Biochemist: The target is a ricin B lectin domain-containing protein from Streptomyces: MAPIIPDGDYWIRNAAFEDLYVDLSGNSTAPNTPICGWELHKGANQKWHVTTTNGVNQYVIKSAAGDAFISQSDIRIYPPQIAGQPVPLQWSIEPVGENLFRIAFVYANGVITLPSNRKGTQLNLEEWIGERNQKWLFESA

The starting antibody Fv, numbered sequentially along each chain, is: VH: QVQLQESGAELVRPGASVKLSCKASGYNFTKNFSNWVKQRPGQGLEWIGNIDPGLGFINYNQKFKDKATLTVDKSSNTAYIQLSSPTSEDSAVYYCTRWYQITDYWGQGTTLTVSA VL: DIQLTQSPALMSASPGEKVTMTCSASSSVAHAYWYQQKPRSSPKPWIYLTSNLASGVPARFSGSGSGTSYSLTISSMEAEDAATYYCQQSGQSSSTFGGGTKLELK

Predicted complex (target, then binder):
Amino acid sequence: MAPIIPDGDYWIRNAAFEDLYVDLSGNSTAPNTPICGWELHKGANQKWHVTTTNGVNQYVIKSAAGDAFISQSDIRIYPPQIAGQPVPLQWSIEPVGENLFRIAFVYANGVITLPSNRKGTQLNLEEWIGERNQKWLFESA
Amino acid sequence: QVQLQESGAELVRPGASVKLSCKASGYNFTKNFSNWVKQRPGQGLEWIGNIDPGLGFINYNQKFKDKATLTVDKSSNTAYIQLSSPTSEDSAVYYCTRWYQITDYWGQGTTLTVSA
Amino acid sequence: DIQLTQSPALMSASPGEKVTMTCSASSSVAHAYWYQQKPRSSPKPWIYLTSNLASGVPARFSGSGSGTSYSLTISSMEAEDAATYYCQQSGQSSSTFGGGTKLELK
Repeated sequence: MAPIIPDGDYWIRNAAFEDLYVDLSGNSTAPNTPICGWELHKGANQKWHVTTTNGVNQYVIKSAAGDAFISQSDIRIYPPQIAGQPVPLQWSIEPVGENLFRIAFVYANGVITLPSNRKGTQLNLEEWIGERNQKWLFESA
Repeated sequence: QVQLQESGAELVRPGASVKLSCKASGYNFTKNFSNWVKQRPGQGLEWIGNIDPGLGFINYNQKFKDKATLTVDKSSNTAYIQLSSPTSEDSAVYYCTRWYQITDYWGQGTTLTVSA
Repeated sequence: DIQLTQSPALMSASPGEKVTMTCSASSSVAHAYWYQQKPRSSPKPWIYLTSNLASGVPARFSGSGSGTSYSLTISSMEAEDAATYYCQQSGQSSSTFGGGTKLELK
């Protein structure tokens, strides 16, 4: 079956807060670096290498800034936060509307969510409730 | 107010499975990790594992993966730990703890005694 | 698994003395958490995210550190501070406690 998202480089935009893109904070590849919503400036820390894995609709998402993958923060904060980590994490990227996708944890109920429209807000994992802030557009970079 | 109400003290025979409970109130049960911690008499604390009723995460300390089973009942806001084949080494106080944002909440503990 | 070693295991201090205890991790961790426990009581959250005091904790307590080395300091010992203190490292999916430091009033 052909992948839903072709392997490639993307700007990842929030469907609710349409000016905000997935951004690796401060261009840092240190573990637990926050991944936030930020206005598009097209830097390496906003360019994401999206690559299919062996699972159906499963992907790893690596920053163009270096060895930082979209993953869970290991800092104990609830809800679980999204951060750059050196070890890849597989995500299920699933269509949820016309050109809209959710980015779901493979073995749990969590989806990547942008909880606020303030730039610099860290992405988190929340239950899927179908709100637009849990939906993303993958724009070819 | 946040409250964690743990089940009462238990005395069990070796090998008889036991299930301890922790009822949460004053808070959204499905938006928190429920954690379990063991403390043997006169000894330190051991993290057993956690469970998130909403997100569905279940994580175990490797030491306890064959001993403990964590479950939840969302309708009653209750977390459970079941201990299989208890031995005297399982005699301890078991704490339920709740992880909210950056703050811990701890129950009063449940004393389990496994009779020799 | 990340192991935490607390030092010293046992210490004593007179009222007014500065107290420092340490927690060493076998590999780098993001933060340490500290708990105070008195006999016949559940542990109480004391310090979270390395340096933040939990609600009700006296200002004479402080926490510091990074990487593999963390500490809890009492600027001036008081009788009520006699207790066992545990450090913890904790991520989302795993956690470890140290063996504890028992602090006695001299």

Structural biologist: All the structures and effects here come from computation, not from experiment.

Biochemist: What does VH F33L do?

Structural biologist: It is predicted to be advantageous, and this mutant becomes the template. In CDR-H1, leucine rests against the target's Tyr78 just as phenylalanine does. The contact evidently needs no aromatic ring, though the unchanged partner leaves the gain unexplained.

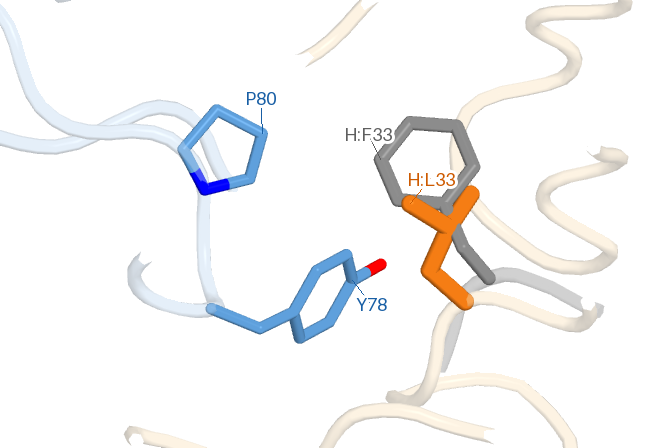
VH F33L beside target Tyr78 and Pro80, with the old side chain gray, the new one orange and target residues blue. The close-ups each come from a single predicted structure, whose polar contacts are dashed; only those that persist from model to model count as bonds in the text.

Biochemist: How about VH F57L with VL Q92V?

Structural biologist: The pair is predicted to be damaging, so the template stays. VH Leu57, in CDR-H2, keeps the target's Phe105 and Ala108 but no longer reaches Leu125. In CDR-L3, VL Val92 lacks glutamine's amide and gives up hydrogen bonds to the backbone of target Ile75 and Ile77, settling against Asp74 instead of Pro80. VL Tyr35 also loses its hydrogen bond to target Arg76. Neither edit can be blamed alone.

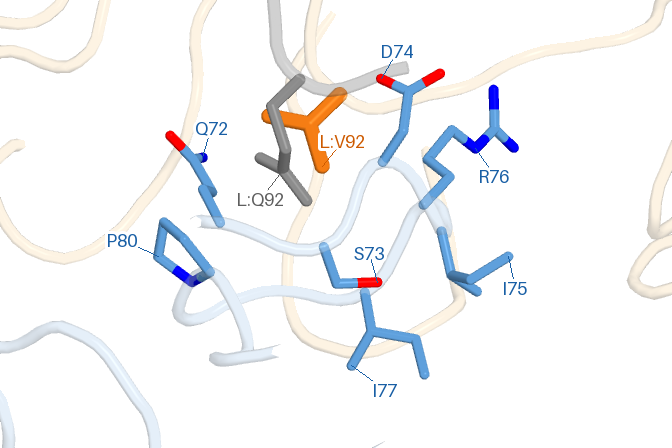
VL Q92V near target Asp74, Ile75, Ile77 and Pro80.

Biochemist: And VL Y33P on its own?

Structural biologist: That is predicted to be severely damaging and is dropped. VL Tyr33, in CDR-L1, lies against the target's Arg76, whereas proline makes no lasting contact. The broad ring probably supports the arginine, and proline may also distort the local backbone.

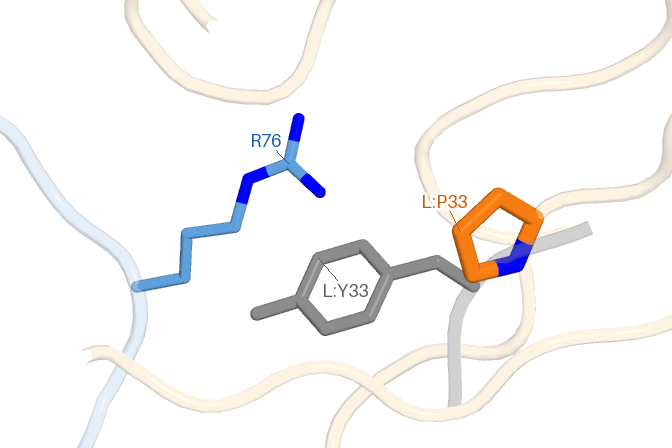
VL Y33P beside target Arg76.

Biochemist: What happens with VH F57Y, W99L and D104E together?

Structural biologist: They are predicted to be advantageous, and all three enter the template. In CDR-H3, VH Trp99 packs only on target Arg76, while the smaller leucine also meets Ile77 and Tyr78. VH Glu104 preserves aspartate's salt bridge to Arg76. VH Tyr57 loses phenylalanine's hydrophobic contacts in this model, so a better fit of CDR-H3 is a plausible, but unisolated, source of the gain.

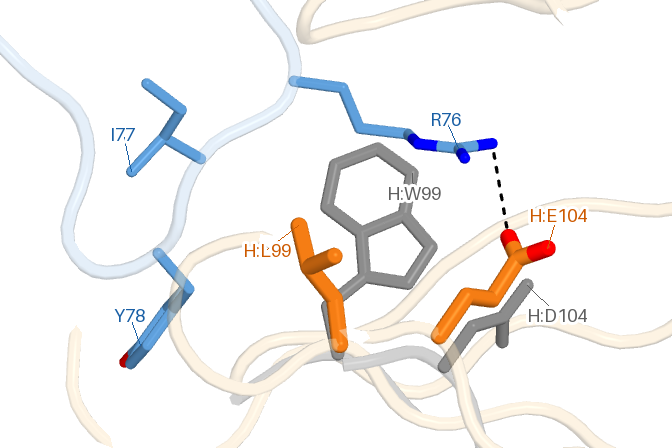
VH W99L and D104E with target Arg76, Ile77 and Tyr78.

Biochemist: What about VH Q101G with VL G91T and Q92V?

Structural biologist: This mutant is also predicted to be advantageous and takes over as the template. VH Gly101 keeps the backbone-to-backbone hydrogen bond with target Tyr78, which needs no side chain. VL Thr91 packs against target Asp74, which glycine only grazes. VL Val92 covers target Pro80, glutamine's only contact by this stage. The same valine appears in an earlier damaging pair, so context seems to matter.

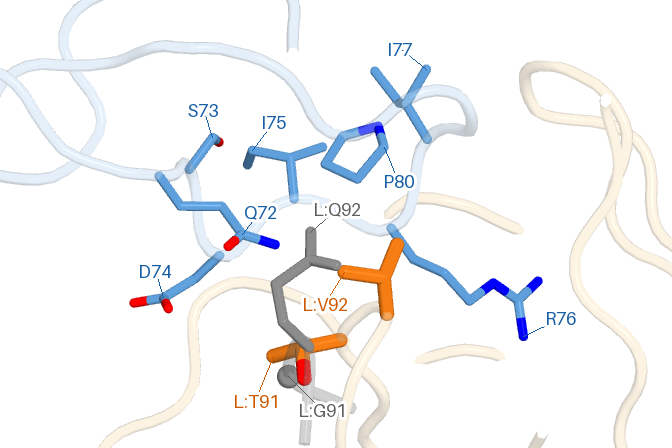
VL G91T and Q92V near target Asp74 and Pro80.

Biochemist: Suppose the edits are VH Y100D, VL H31F and VL L49S.

Structural biologist: The set is predicted to be damaging, and the template is unchanged. VH position 100 only brushes target Tyr78 with either residue. VL Phe31 makes fuller contact with target Ile75 than histidine does, while VL Ser49, in CDR-L2, loses leucine's faint touch there. These small differences don't explain the decline.

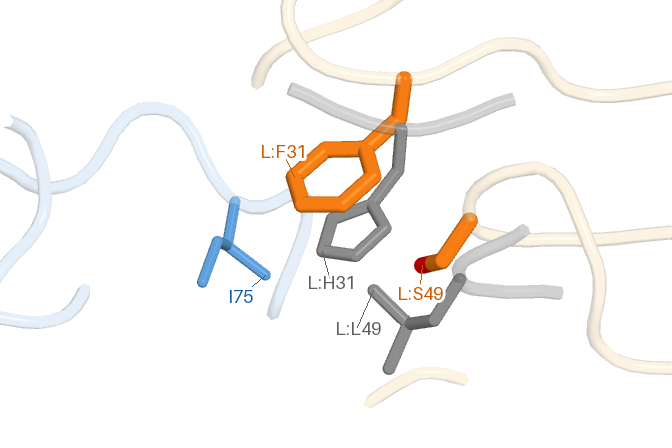
VL H31F and L49S around target Ile75.

Biochemist: How do VH D52N, VH Y57N and VL S90N fare?

Structural biologist: They are predicted to be strongly damaging and are set aside. The binder shifts on the target. VH Asn52 retains aspartate's hydrogen bond to target Tyr78, but VH Asn57 hardly reaches target Ala108, which tyrosine contacts in the template. VL Asn90 presses on target Arg76, where serine is barely in range, and VL Tyr35 loses its bond to that arginine. Crowding there and lost hydrophobic contact could both contribute.

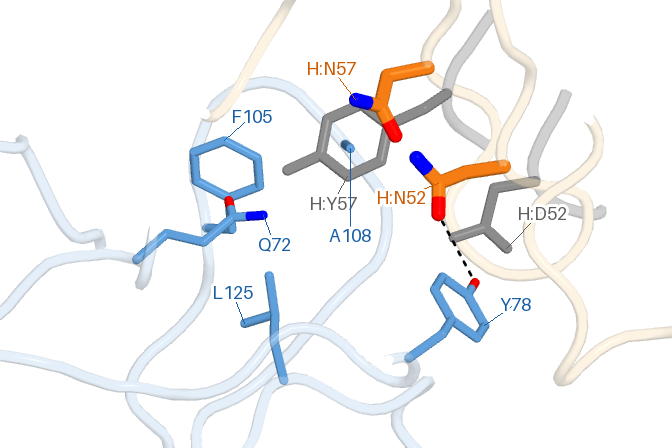
VH D52N and Y57N with target Tyr78, Phe105 and Ala108.

Biochemist: And VH D52N combined with VH G54D and Y57L?

Structural biologist: This combination is predicted to be tolerated, with no gain to carry forward. VH Asn52 again bonds to target Tyr78, so it is unlikely to explain the previous drop by itself. VH Leu57 adds target Phe105 to the Ala108 contact. VH Asp54 puts a negative charge near target Glu127, where glycine has none, so packing and repulsion may cancel.

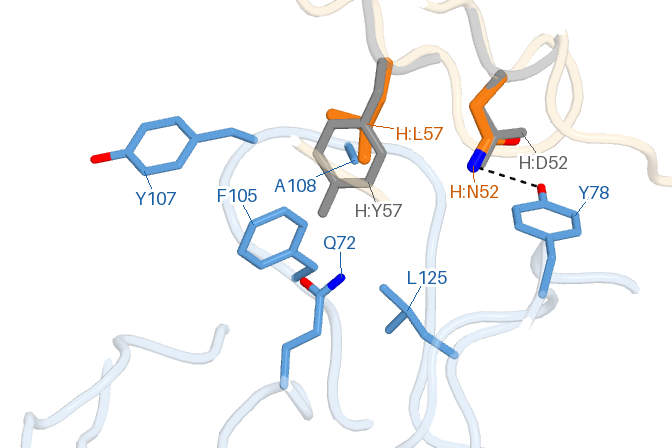
VH D52N and Y57L near target Tyr78, Phe105 and Ala108.

Biochemist: What comes of VH P53T and L55I?

Structural biologist: The two are predicted to be advantageous and join the template. VH Leu55 contacts target Pro80, Leu125 and Glu126. Isoleucine leaves Pro80 but spreads across Phe105, Ala108, Asn109, Gly110 and Leu125 through Glu127, keeping the backbone hydrogen bond to Asn109. VH Thr53 only skims target Tyr78, though removing proline may let CDR-H2 settle differently. VH Lys31 gains a salt bridge to target Glu127, the VH Gly54 backbone bonds to Tyr78, and VH Tyr57 reaches Tyr107. The credit belongs to the pair.

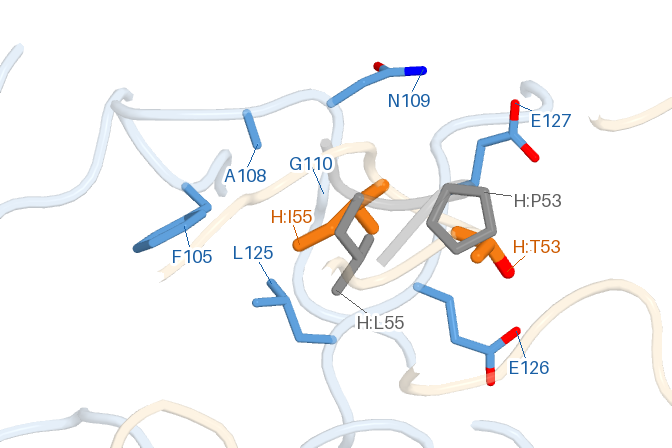
VH P53T and L55I with target Phe105, Asn109, Leu125 and Glu127.

Biochemist: Now take VH T53L, VH G101A and VL A30E.

Structural biologist: That mutant is predicted to be damaging and is not kept. VL Glu30 gains a hydrogen bond to target Asn32 and packs on Ile75, and VH Ala101 retains the backbone bond to target Tyr78. However, VH Leu53 has no stable contact, VH Ile55 loses target Phe105, and VH Tyr57 exchanges target Tyr107 for a hydrogen bond to Gln72. The new polar contacts apparently don't make up for looser CDR-H2 packing.

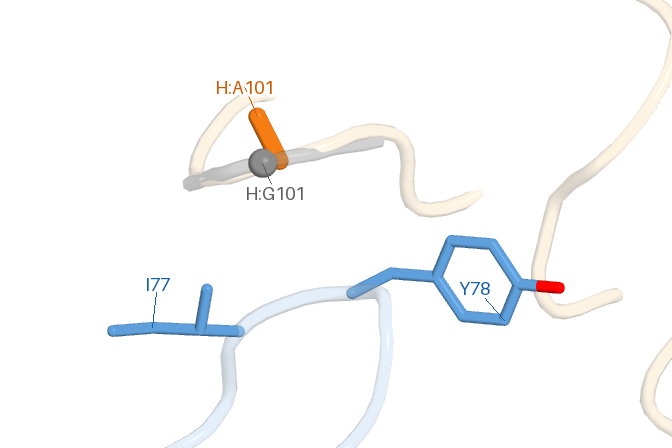
VH G101A beside target Ile77 and Tyr78.

Biochemist: What about VH L33Y with VL S90T and V92L?

Structural biologist: These are predicted to be damaging, so the template stands. Each larger side chain adds contact: VH Tyr33 reaches target Pro80 as well as Tyr78, and VL Thr90 and Leu92 both press on target Arg76. VL His31 loses target Ile75. The center of the site may be overfilled, though the contacts don't establish that.

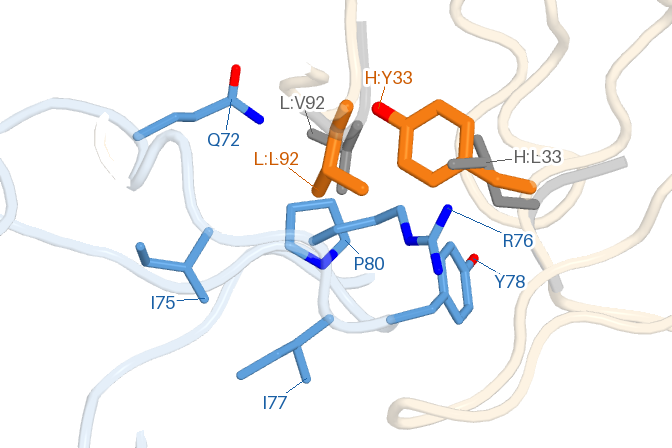
VH L33Y and VL V92L near target Arg76, Tyr78 and Pro80.

Biochemist: And VH Y100Q with VL H31A and S90A?

Structural biologist: They are predicted to be tolerated, leaving the template as it is. VH Gln100 and VL Ala90 remain as marginal to the interface as the residues they replace. VL Ala31 gives up target Ile75, and VL Tyr35 loses its bond to target Arg76. New packing by VL Ala30 on target Asp74 and VL Val92 on Arg76 may compensate.

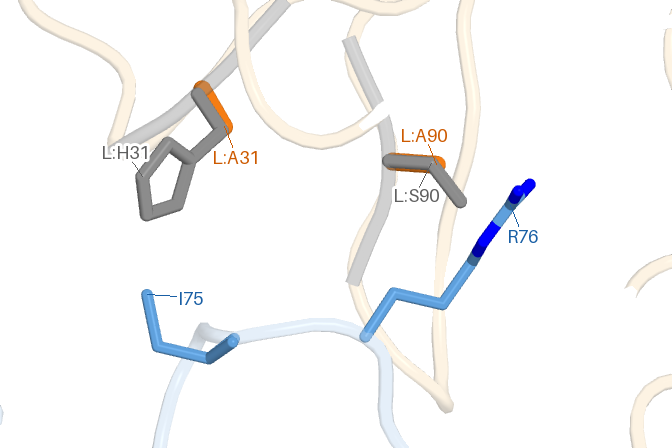
VL H31A and S90A with target Ile75 and Arg76.

Biochemist: What if VL S90A is paired with VH T103E?

Structural biologist: Again the edits are predicted to be tolerated, and neither is adopted. VH position 103 makes no steady contact as threonine or glutamate. VL Ala90, like serine, just brushes target Asp74 and Arg76, so the hydroxyl seems dispensable.

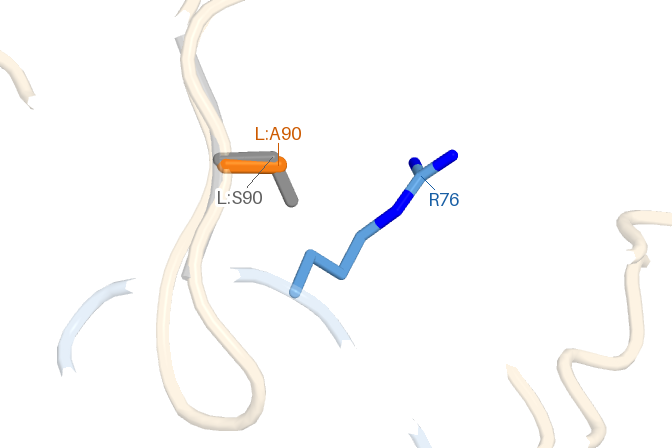
VL S90A next to target Arg76.

Biochemist: How does VH L99F do alone?

Structural biologist: It is predicted to be tolerated without improving on the template, so leucine stays. Phenylalanine holds target Arg76 and Ile77 but loses Tyr78, while VL Ser90 and Val92 pick up contacts with Arg76. That looks like an even trade.

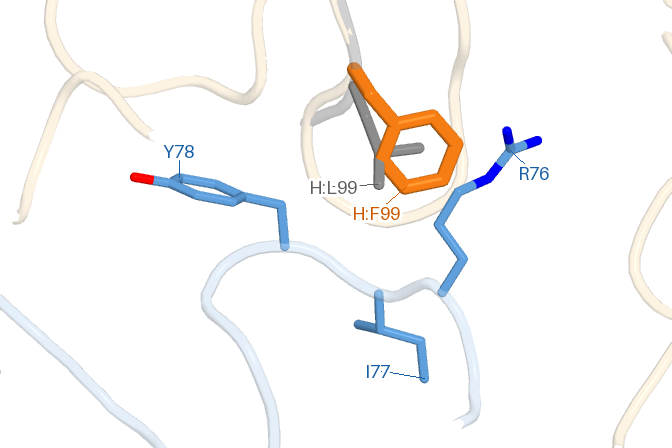
VH L99F against target Arg76, Ile77 and Tyr78.

Biochemist: And VH D52F?

Structural biologist: This single edit is predicted to be severely damaging and is discarded. Phenylalanine packs on target Tyr78 and Pro80 but cannot make aspartate's hydrogen bond to Tyr78. The VH Gly54 bond to Tyr78, the VH Lys31 salt bridge and the VH Ile55 contact with target Phe105 also disappear. A compact polar residue here probably positions the surrounding loops.

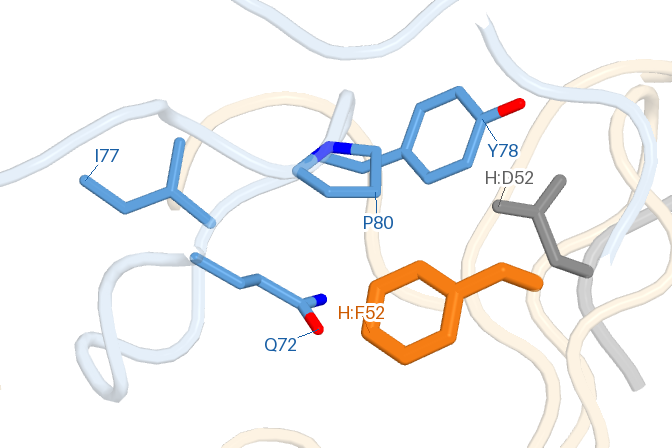
VH D52F beside target Tyr78 and Pro80.

Biochemist: What about VH D52L, L99F and E104S?

Structural biologist: The trio is predicted to be heavily damaging and is not carried forward. The binder moves. VH Leu52 touches target Tyr78 and Pro80 without the hydrogen bond, VH Ser104 loses the salt bridge to target Arg76, and VH Phe99 falls out of contact. Since L99F is tolerated alone, the two lost polar anchors are the likelier causes.

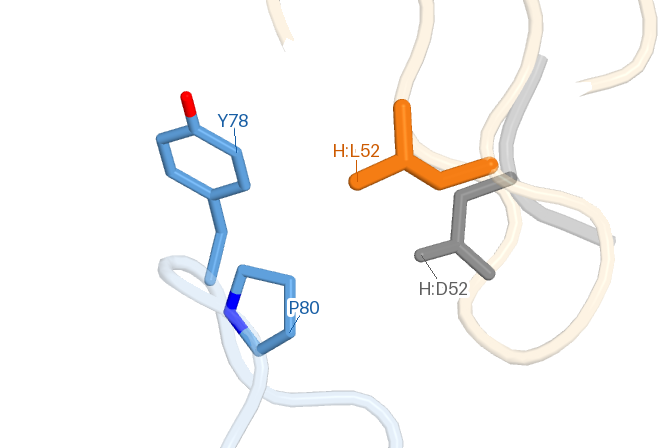
VH D52L near target Tyr78 and Pro80, with the old binder laid onto the new pose.

Biochemist: Which design comes out best overall?

Structural biologist: The template carrying VH F33L, P53T, L55I, F57Y, W99L, Q101G and D104E with VL G91T and Q92V. It is predicted to be far better than the start, with a confidently modelled interface. Its sequence is: VH: QVQLQESGAELVRPGASVKLSCKASGYNFTKNLSNWVKQRPGQGLEWIGNIDTGIGYINYNQKFKDKATLTVDKSSNTAYIQLSSPTSEDSAVYYCTRLYGITEYWGQGTTLTVSA VL: DIQLTQSPALMSASPGEKVTMTCSASSSVAHAYWYQQKPRSSPKPWIYLTSNLASGVPARFSGSGSGTSYSLTISSMEAEDAATYYCQQSTVSSSTFGGGTKLELK

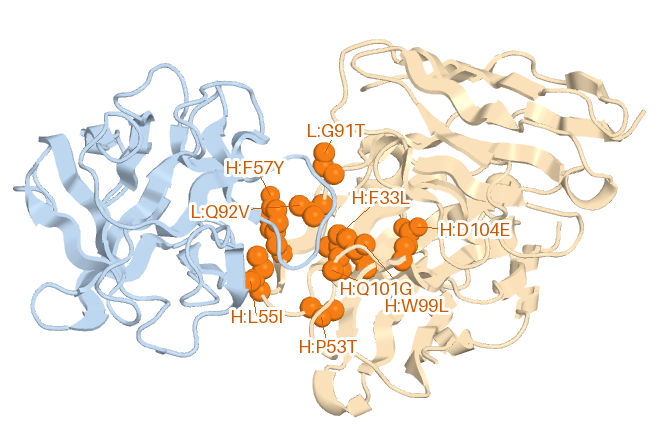
The final complex, with the target pale blue, the binder pale orange and side chains that differ from the start as orange spheres.

Biochemist: So what does this target want from a binder?

Structural biologist: The predictions favor a close fit around the target's Arg76 and Tyr78. Arg76 takes an acidic partner at VH 104, the ring of VL Tyr33, and hydrogen bonds from VL Tyr35 and Gln88. Tyr78 takes a small hydrogen-bonding side chain at VH 52, leucines at VH 33 and 99, and backbone bonds from VH Gly54 and Gly101.

Nearby, the favored design sets VH Ile55 and Tyr57 on the target patch around Phe105 and Ala108, pairs VH Lys31 with target Glu127, and places VL Thr91 and Val92 against target Asp74 and Pro80.

The predictions argue most clearly against proline at VL 33 and hydrophobic replacements at VH 52. Less certainly, since those edits come in groups, they favor keeping the charge at VH 104 and nothing larger than serine at VL 90.